Designing a minibinder for a Paenibacillus spore coat protein

The target is a spore coat protein from Paenibacillus, or possibly one domain of it.

Target sequence: MTSNQQLQPLTSKELDYIVDCISNETMLAKHCAATAAASQNPAIQQALLGFVKRHEQHLDMLVNSLQTHSSVAPNQPQ

Starting binder: SLATDIIEILEDYDRILDKYIKAFHGADPKSQKILLTKIKRLAWNNIEEIIVIAALDSGDDDDDEQAKEKKELPKDYIKRLDPDFDFDDDDDD

Backbone model:
Amino acid sequence: MTSNQQLQPLTSKELDYIVDCISNETMLAKHCAATAAASQNPAIQQALLGFVKRHEQHLDMLVNSLQTHSSVAPNQPQ
Amino acid sequence: SLATDIIEILEDYDRILDKYIKAFHGADPKSQKILLTKIKRLAWNNIEEIIVIAALDSGDDDDDEQAKEKKELPKDYIKRLDPDFDFDDDDDD
């Protein structure tokens, strides 16, 4: 099936970048949620809560990609 | 207010970040490697913007000058980070 021909192994450096991106999205979600909870401005609260949901979606996509690249093709995991 | 202005800018940055992550998810590994660098840098920029919003929204005015200096438009930042980024529908450039 052609769906897997694009899953060539990433290097350890690229996998680390995915982990860094996951960490950044986690921090984005946490800061957005904390700032929304502390805010006295409803427009800021509403926008930041929307960002939380989007960053959670990004986390799902990044974690799935990390698992796919590290689990499916462990040819050069170092 | 300055905080709400930065929120609007962050929303544009977040939309661009969303585009990069969605492109990464469906891309071939070569494109994924390029996109990861852009995603990492943009996500870090967005974290810094949220920290500024939190400081401005809390009413602590001791760092307002630094917040104003970091008020770069997302399109200009993306042009420095990725000059070939296509975020215009018509691409009039």

All structures and outcomes here come from computation, so "better" and "worse" describe predictions, not measured affinities.

The first design carries L36K, and the prediction is better than for the starting binder. L36, on the binder's second helix, lies against target Y17 and I18. Lysine keeps the Y17 contact and forms a salt bridge with target D20, which plausibly suits a site with an aromatic ring beside an acid. The pose also shifts, bringing binder F24 onto target Y17 and C21, so the salt bridge may not be the whole reason. This becomes the parent sequence, meaning the best so far and the one the next substitutions go into.

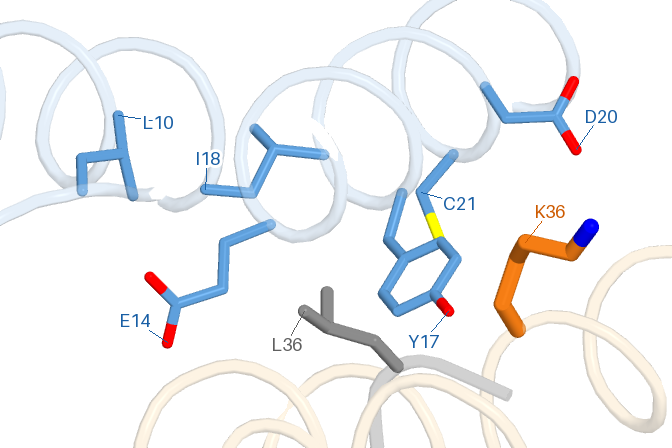
L36K beside target Y17, I18 and D20, with the old side chain in gray, the new one in orange and target residues in blue. Throughout, dashed lines are the polar contacts of just the one model drawn; the text follows the consensus of the predictions, so the two can differ.

The binder bearing D18E is predicted to underperform the parent sequence by a wide margin. D18, on the first helix, hydrogen-bonds to target H58. Glutamate has the same charge and only one more methylene, yet the model cannot place this binder reliably, leaving no new contacts to explain the drop.

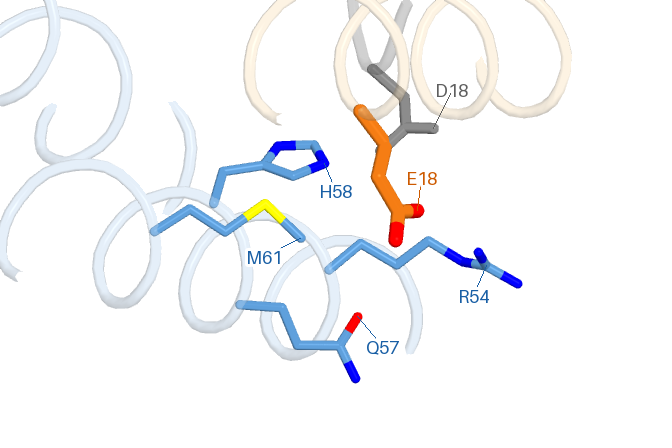
D18E near target R54, H58 and M61.

With D18Q and I50H, the binder is expected to bind much less strongly. The first removes the charge beside target H58, and the second puts a polar ring where isoleucine rests on target H31, C32 and T35. No dependable complex emerges, and either could be responsible.

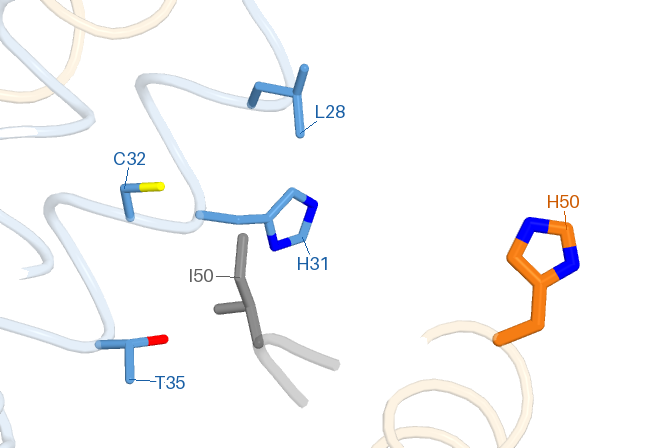
I50H overlaid on the parent's pose, near target H31, C32 and T35.

For L10M, L17A, F24W and D93I together, the prediction is far worse. Binder L10 sits on target F51, and F24 fits among target Y17, I18, C21 and L62, where tryptophan may be too large. L17 only grazes the target and D93 has no lasting contact. The pose is too uncertain to single out a cause.

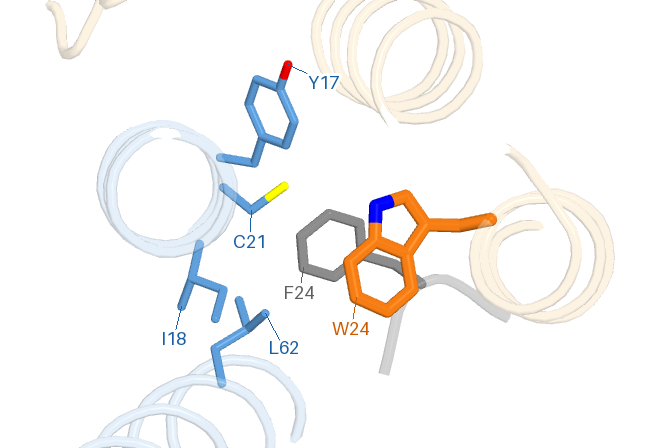
F24W overlaid on the parent's pose, among target Y17, I18, C21 and L62.

The design bearing D18P, I47T and I50V falls far behind the parent sequence in the prediction, with no trustworthy pose. Proline removes the hydrogen bond to target H58 and tends to disrupt a helix. The other two shrink isoleucines that cover the target from L28 to T35, and threonine adds polarity. Any of these could contribute.

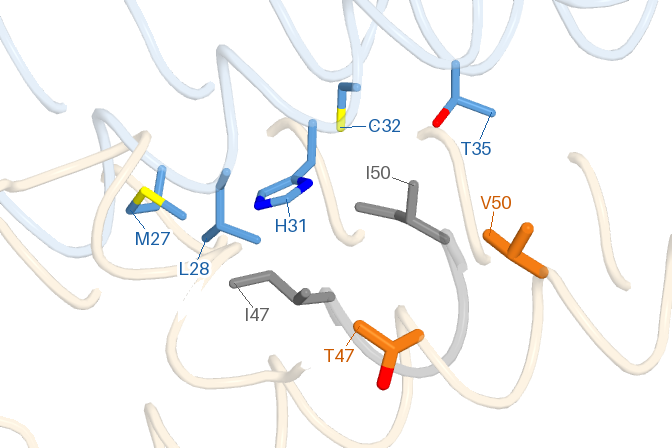
I50V and I47T overlaid on the parent's pose, near target L28, H31, C32 and T35.

If the binder takes D14V and H25V, it is predicted to bind more strongly. On the first helix, V14 gives up aspartate's salt bridge to target R54 but still lies against that residue and F51. Binder H25 touches only target M61, whereas valine also reaches L62 and S65. Nonpolar side chains seem to suit these largely greasy patches, though the two contributions cannot be separated. Both are carried forward.

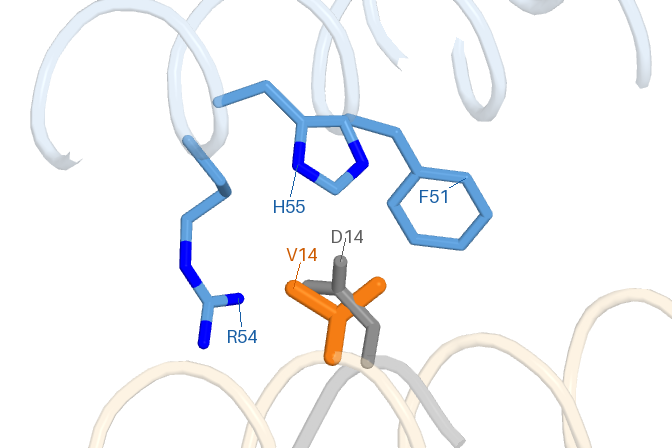
D14V beside target F51, R54 and H55.

Against the new parent sequence, I7W, V25I and I53L come out far worse in the prediction. Binder I7 spans target I44, A47 and F51, but tryptophan retains only A47. I25 loses target L62, and position 53 goes from a glancing contact to nothing steady. Thinner hydrophobic packing is a likely cause, even though two of the side chains are bigger.

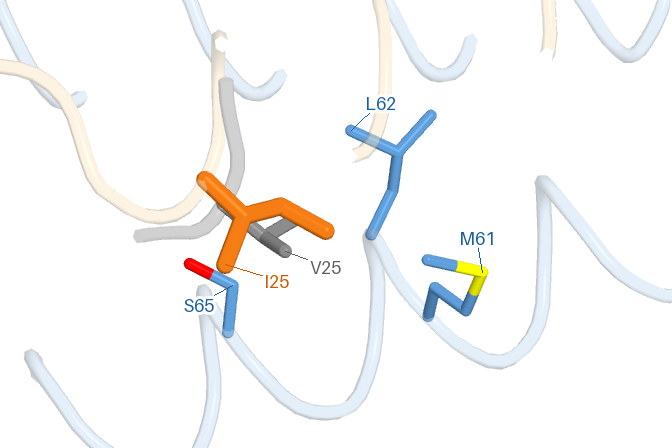
V25I beside target M61, L62 and S65.

The binder bearing V14Q, I21M, A27G and D86G is predicted to underperform the parent sequence. Q14 gains a hydrogen bond to target H55 but leaves R54, while M21 trades target M61 for L62. Both glycines fall in loops with no regular target contact. Binder I7, K40 and W44 each lose a contact too, so the cost may be spread out.

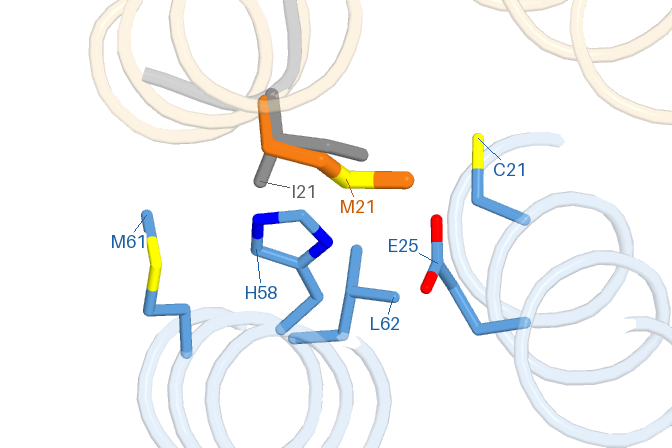
I21M among target E25, H58, M61 and L62.

Given A3L, D18K, K36Y and K40L, the binder is expected to bind far less strongly, and its placement is unresolved. A3 only brushes target I44, and K40 rests on target N24. D18K puts a positive charge near target R54 and H58, and K36Y removes the salt bridge to target D20. Those two are reasonable suspects, but neither is isolated.

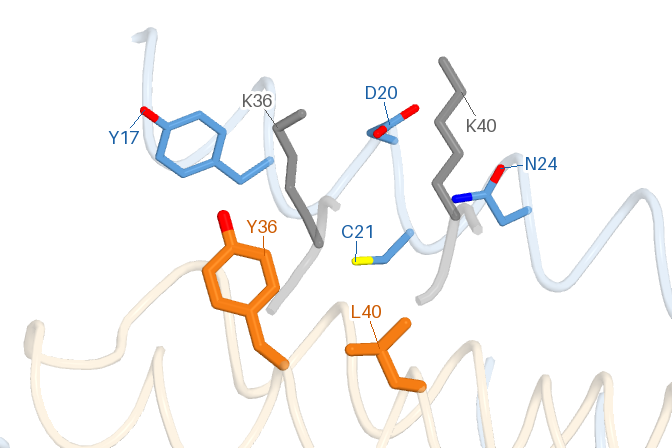
K36Y and K40L overlaid on the parent's pose, near target Y17, D20 and N24.

For K70L alone, the computed result is worse. Neither side chain at this binder loop position holds a contact with the target, and the only difference is that binder N46 settles onto target L28. The contacts do not account for the loss.

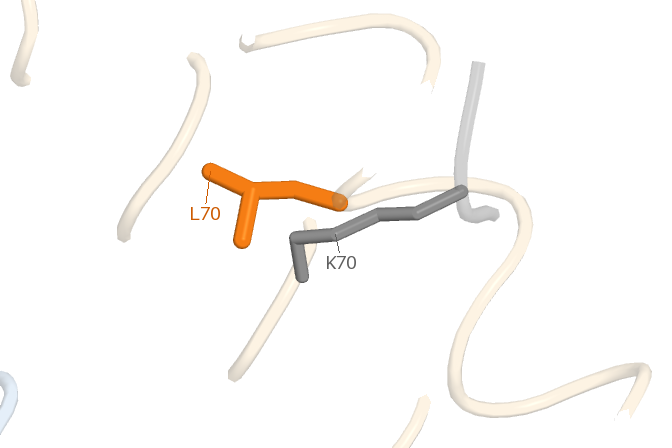
K70L, with the old binder overlaid on the new pose and no target residue near enough to draw.

The design bearing E11R, A27F and P29I trails the parent sequence in the prediction. Binder R11 stays on target F51 but replaces a salt bridge to R54 with a like charge, which may be the cost. F27 finds no stable partner. I29 extends proline's contact with target E14 to K13 and Y17, without rescuing the combination.

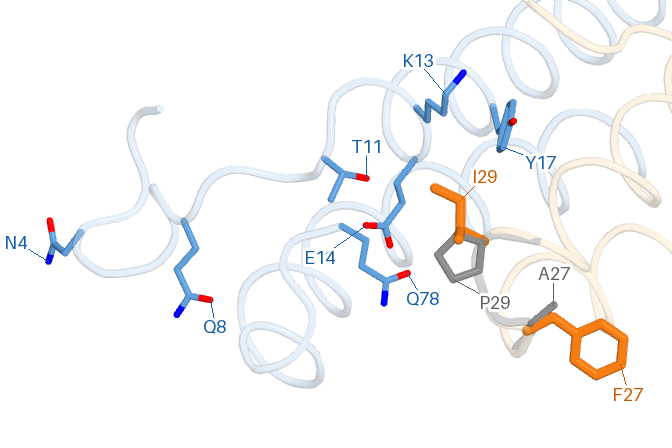
P29I and A27F, with target K13, E14 and Y17.

If L10W, V14I, K40Y and A43H go in, predicted binding is much weaker. Binder W10 adds target C32 and L48, I14 adds H55, and H43 hydrogen-bonds to N24 and E25. Meanwhile Y40 nearly loses target N24, and binder I21, W44 and I47 each shed a contact. The added bulk may keep the helices from seating properly.

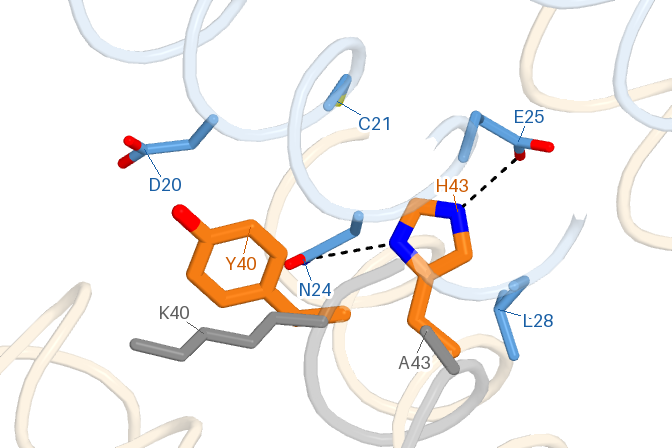
A43H and K40Y near target N24, E25 and L28.

F24Y by itself gives a far worse prediction than the parent sequence. Tyrosine keeps all of phenylalanine's partners, target Y17, I18, C21 and L62, and even hydrogen-bonds to the I18 backbone. Binder K40 and W44, however, lose target N24 and M27. One reading is that this pocket has little room for anything beyond a plain phenyl ring, which also fits the design containing F24W.

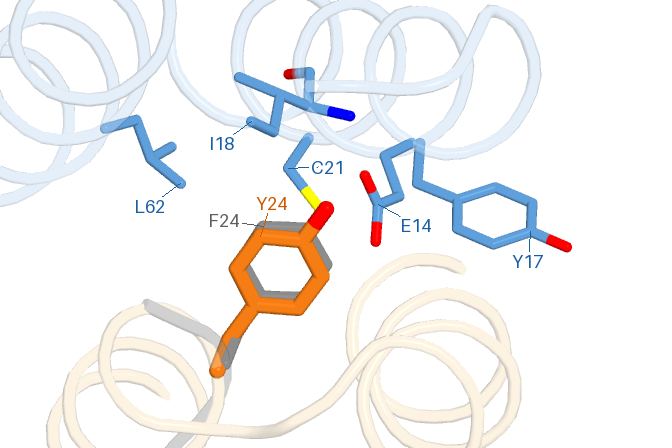
F24Y among target Y17, I18, C21 and L62.

The binder bearing A3I, R15N, D18E and N46E is predicted to outperform the parent sequence. Binder I3 makes proper contact with target I44. N15 hydrogen-bonds to target R54, which arginine only skimmed, and E18 forms a salt bridge to R54 while keeping the bond to H58. On the second helix, E46 lies on target L28 and hydrogen-bonds to H55. Since D18E alone fared badly in an earlier parent, its effect appears to depend on its surroundings. Perhaps the loss of binder D14 and R15 leaves target R54 more available. All four are kept.

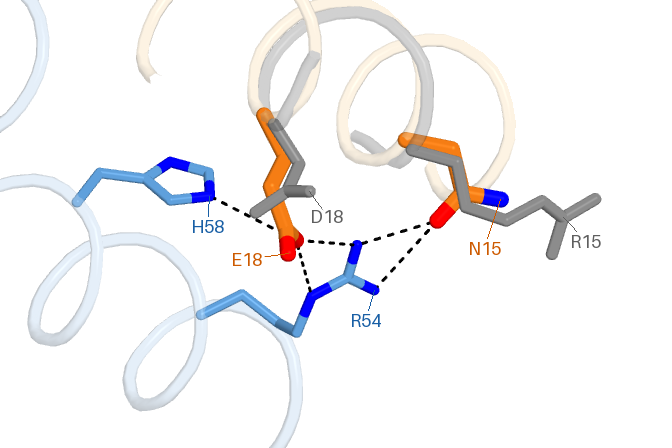
D18E and R15N beside target R54 and H58.

With I21T, K40L and I47V, the binder is expected to bind about as strongly as before. T21 keeps target M61 and L62 but loses E25 and H58. L40 stays on target N24 without lysine's salt bridge to D20, and V47 lets go of target L28. These contacts seem dispensable here, or are offset by binder K36 reaching target C21. The parent sequence stays.

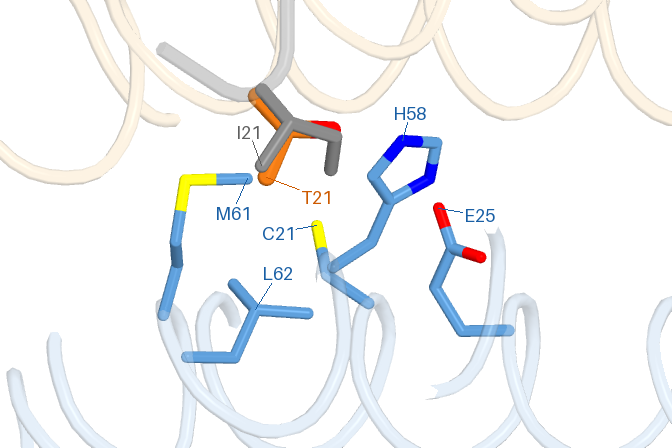
I21T near target E25, H58, M61 and L62.

For A43G with I47V, the prediction is roughly equivalent to the parent sequence, which again stays. Glycine nearly loses alanine's contacts with target N24 and L28, and valine also withdraws from L28. New contacts may compensate, including a hydrogen bond from the backbone of binder I39 to target N24.

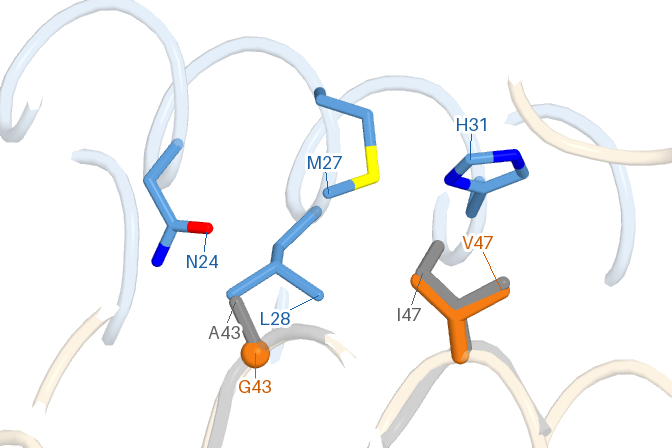
I47V and A43G near target N24, M27, L28 and H31.

The design bearing E18D and A43G is predicted to do far worse than the parent sequence. Aspartate still hydrogen-bonds to target H58 but loses the R54 salt bridge, and G43 has no persistent contact. Because A43G is tolerated alongside I47V, the shorter acid is the likelier cause, though E18D is not tested alone.

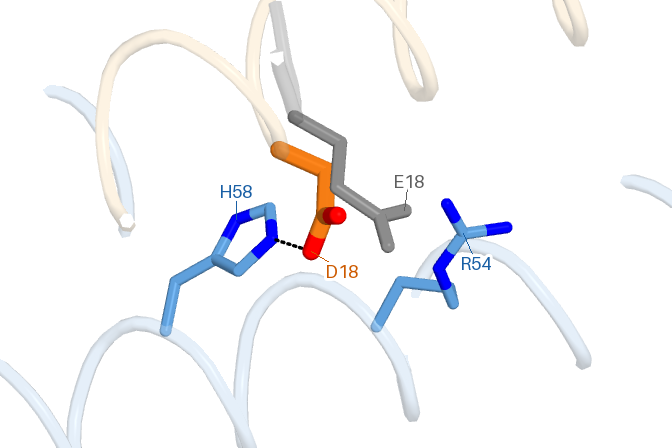
E18D beside target R54 and H58.

If the binder takes P29E, I50L and I53L, it is predicted to bind more strongly. Where proline hardly meets the target, E29 hydrogen-bonds to T11 and lies along K13, E14 and Y17, despite sharing a charge with E14. Binder L50 moves off target T35 onto H31, C32 and L48, and L53 adds L48 to its I44 contact. The leucines may fill this nonpolar patch better as a pair, since I53L makes no steady contact in the earlier design that retains I50. All three are kept, with the credit undivided.

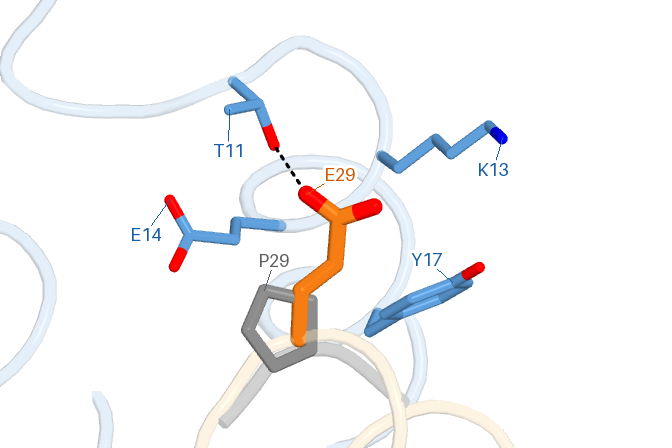
P29E beside target T11, K13, E14 and Y17.

That design is the best overall, with a confidently modelled interface and a far better prediction than the starting binder.

Final binder: SLITDIIEILEDYVNILEKYIKAFVGADEKSQKILKTKIKRLAWNEIEELIVLAALDSGDDDDDEQAKEKKELPKDYIKRLDPDFDFDDDDDD

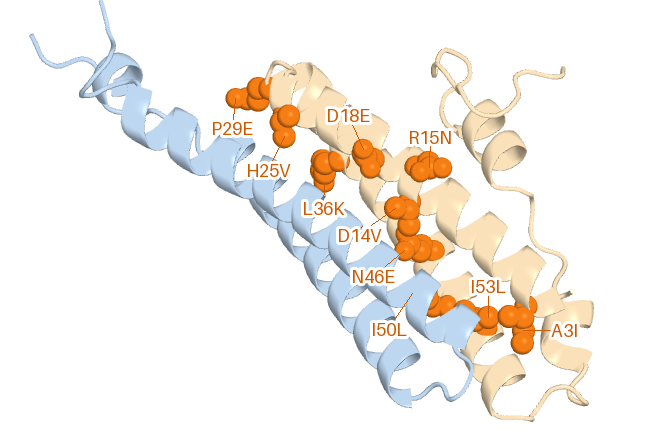
The final complex, with the target in pale blue, the binder in pale orange and side chains that differ from the start as orange spheres.

The predictions favor two helices lined with moderately sized hydrophobic side chains. Binder I3, I7, L10 and V14 cover target I44, A47 and F51, while L50 and L53 meet around target L48. Further along, binder F24 occupies the pocket of target Y17, I18, C21 and L62, and V25 lies on M61, L62 and S65. Binder positions 21, 40, 43 and 47 accept smaller or uncharged residues in the combinations tried.

Among polar contacts, the predictions favor lysine at binder 36 for target D20 and, in the final setting, glutamate at 18 for target R54 and H58. Binder N15, E29 and E46 add hydrogen bonds to target R54, T11 and H55, although each enters as part of a group. The clearest thing to avoid is tyrosine at binder 24. Large rings at 7, 10, 24 or 43 beyond what the final binder carries, and positive charges at 11 or 18 near target R54, also appear only in designs predicted to be worse.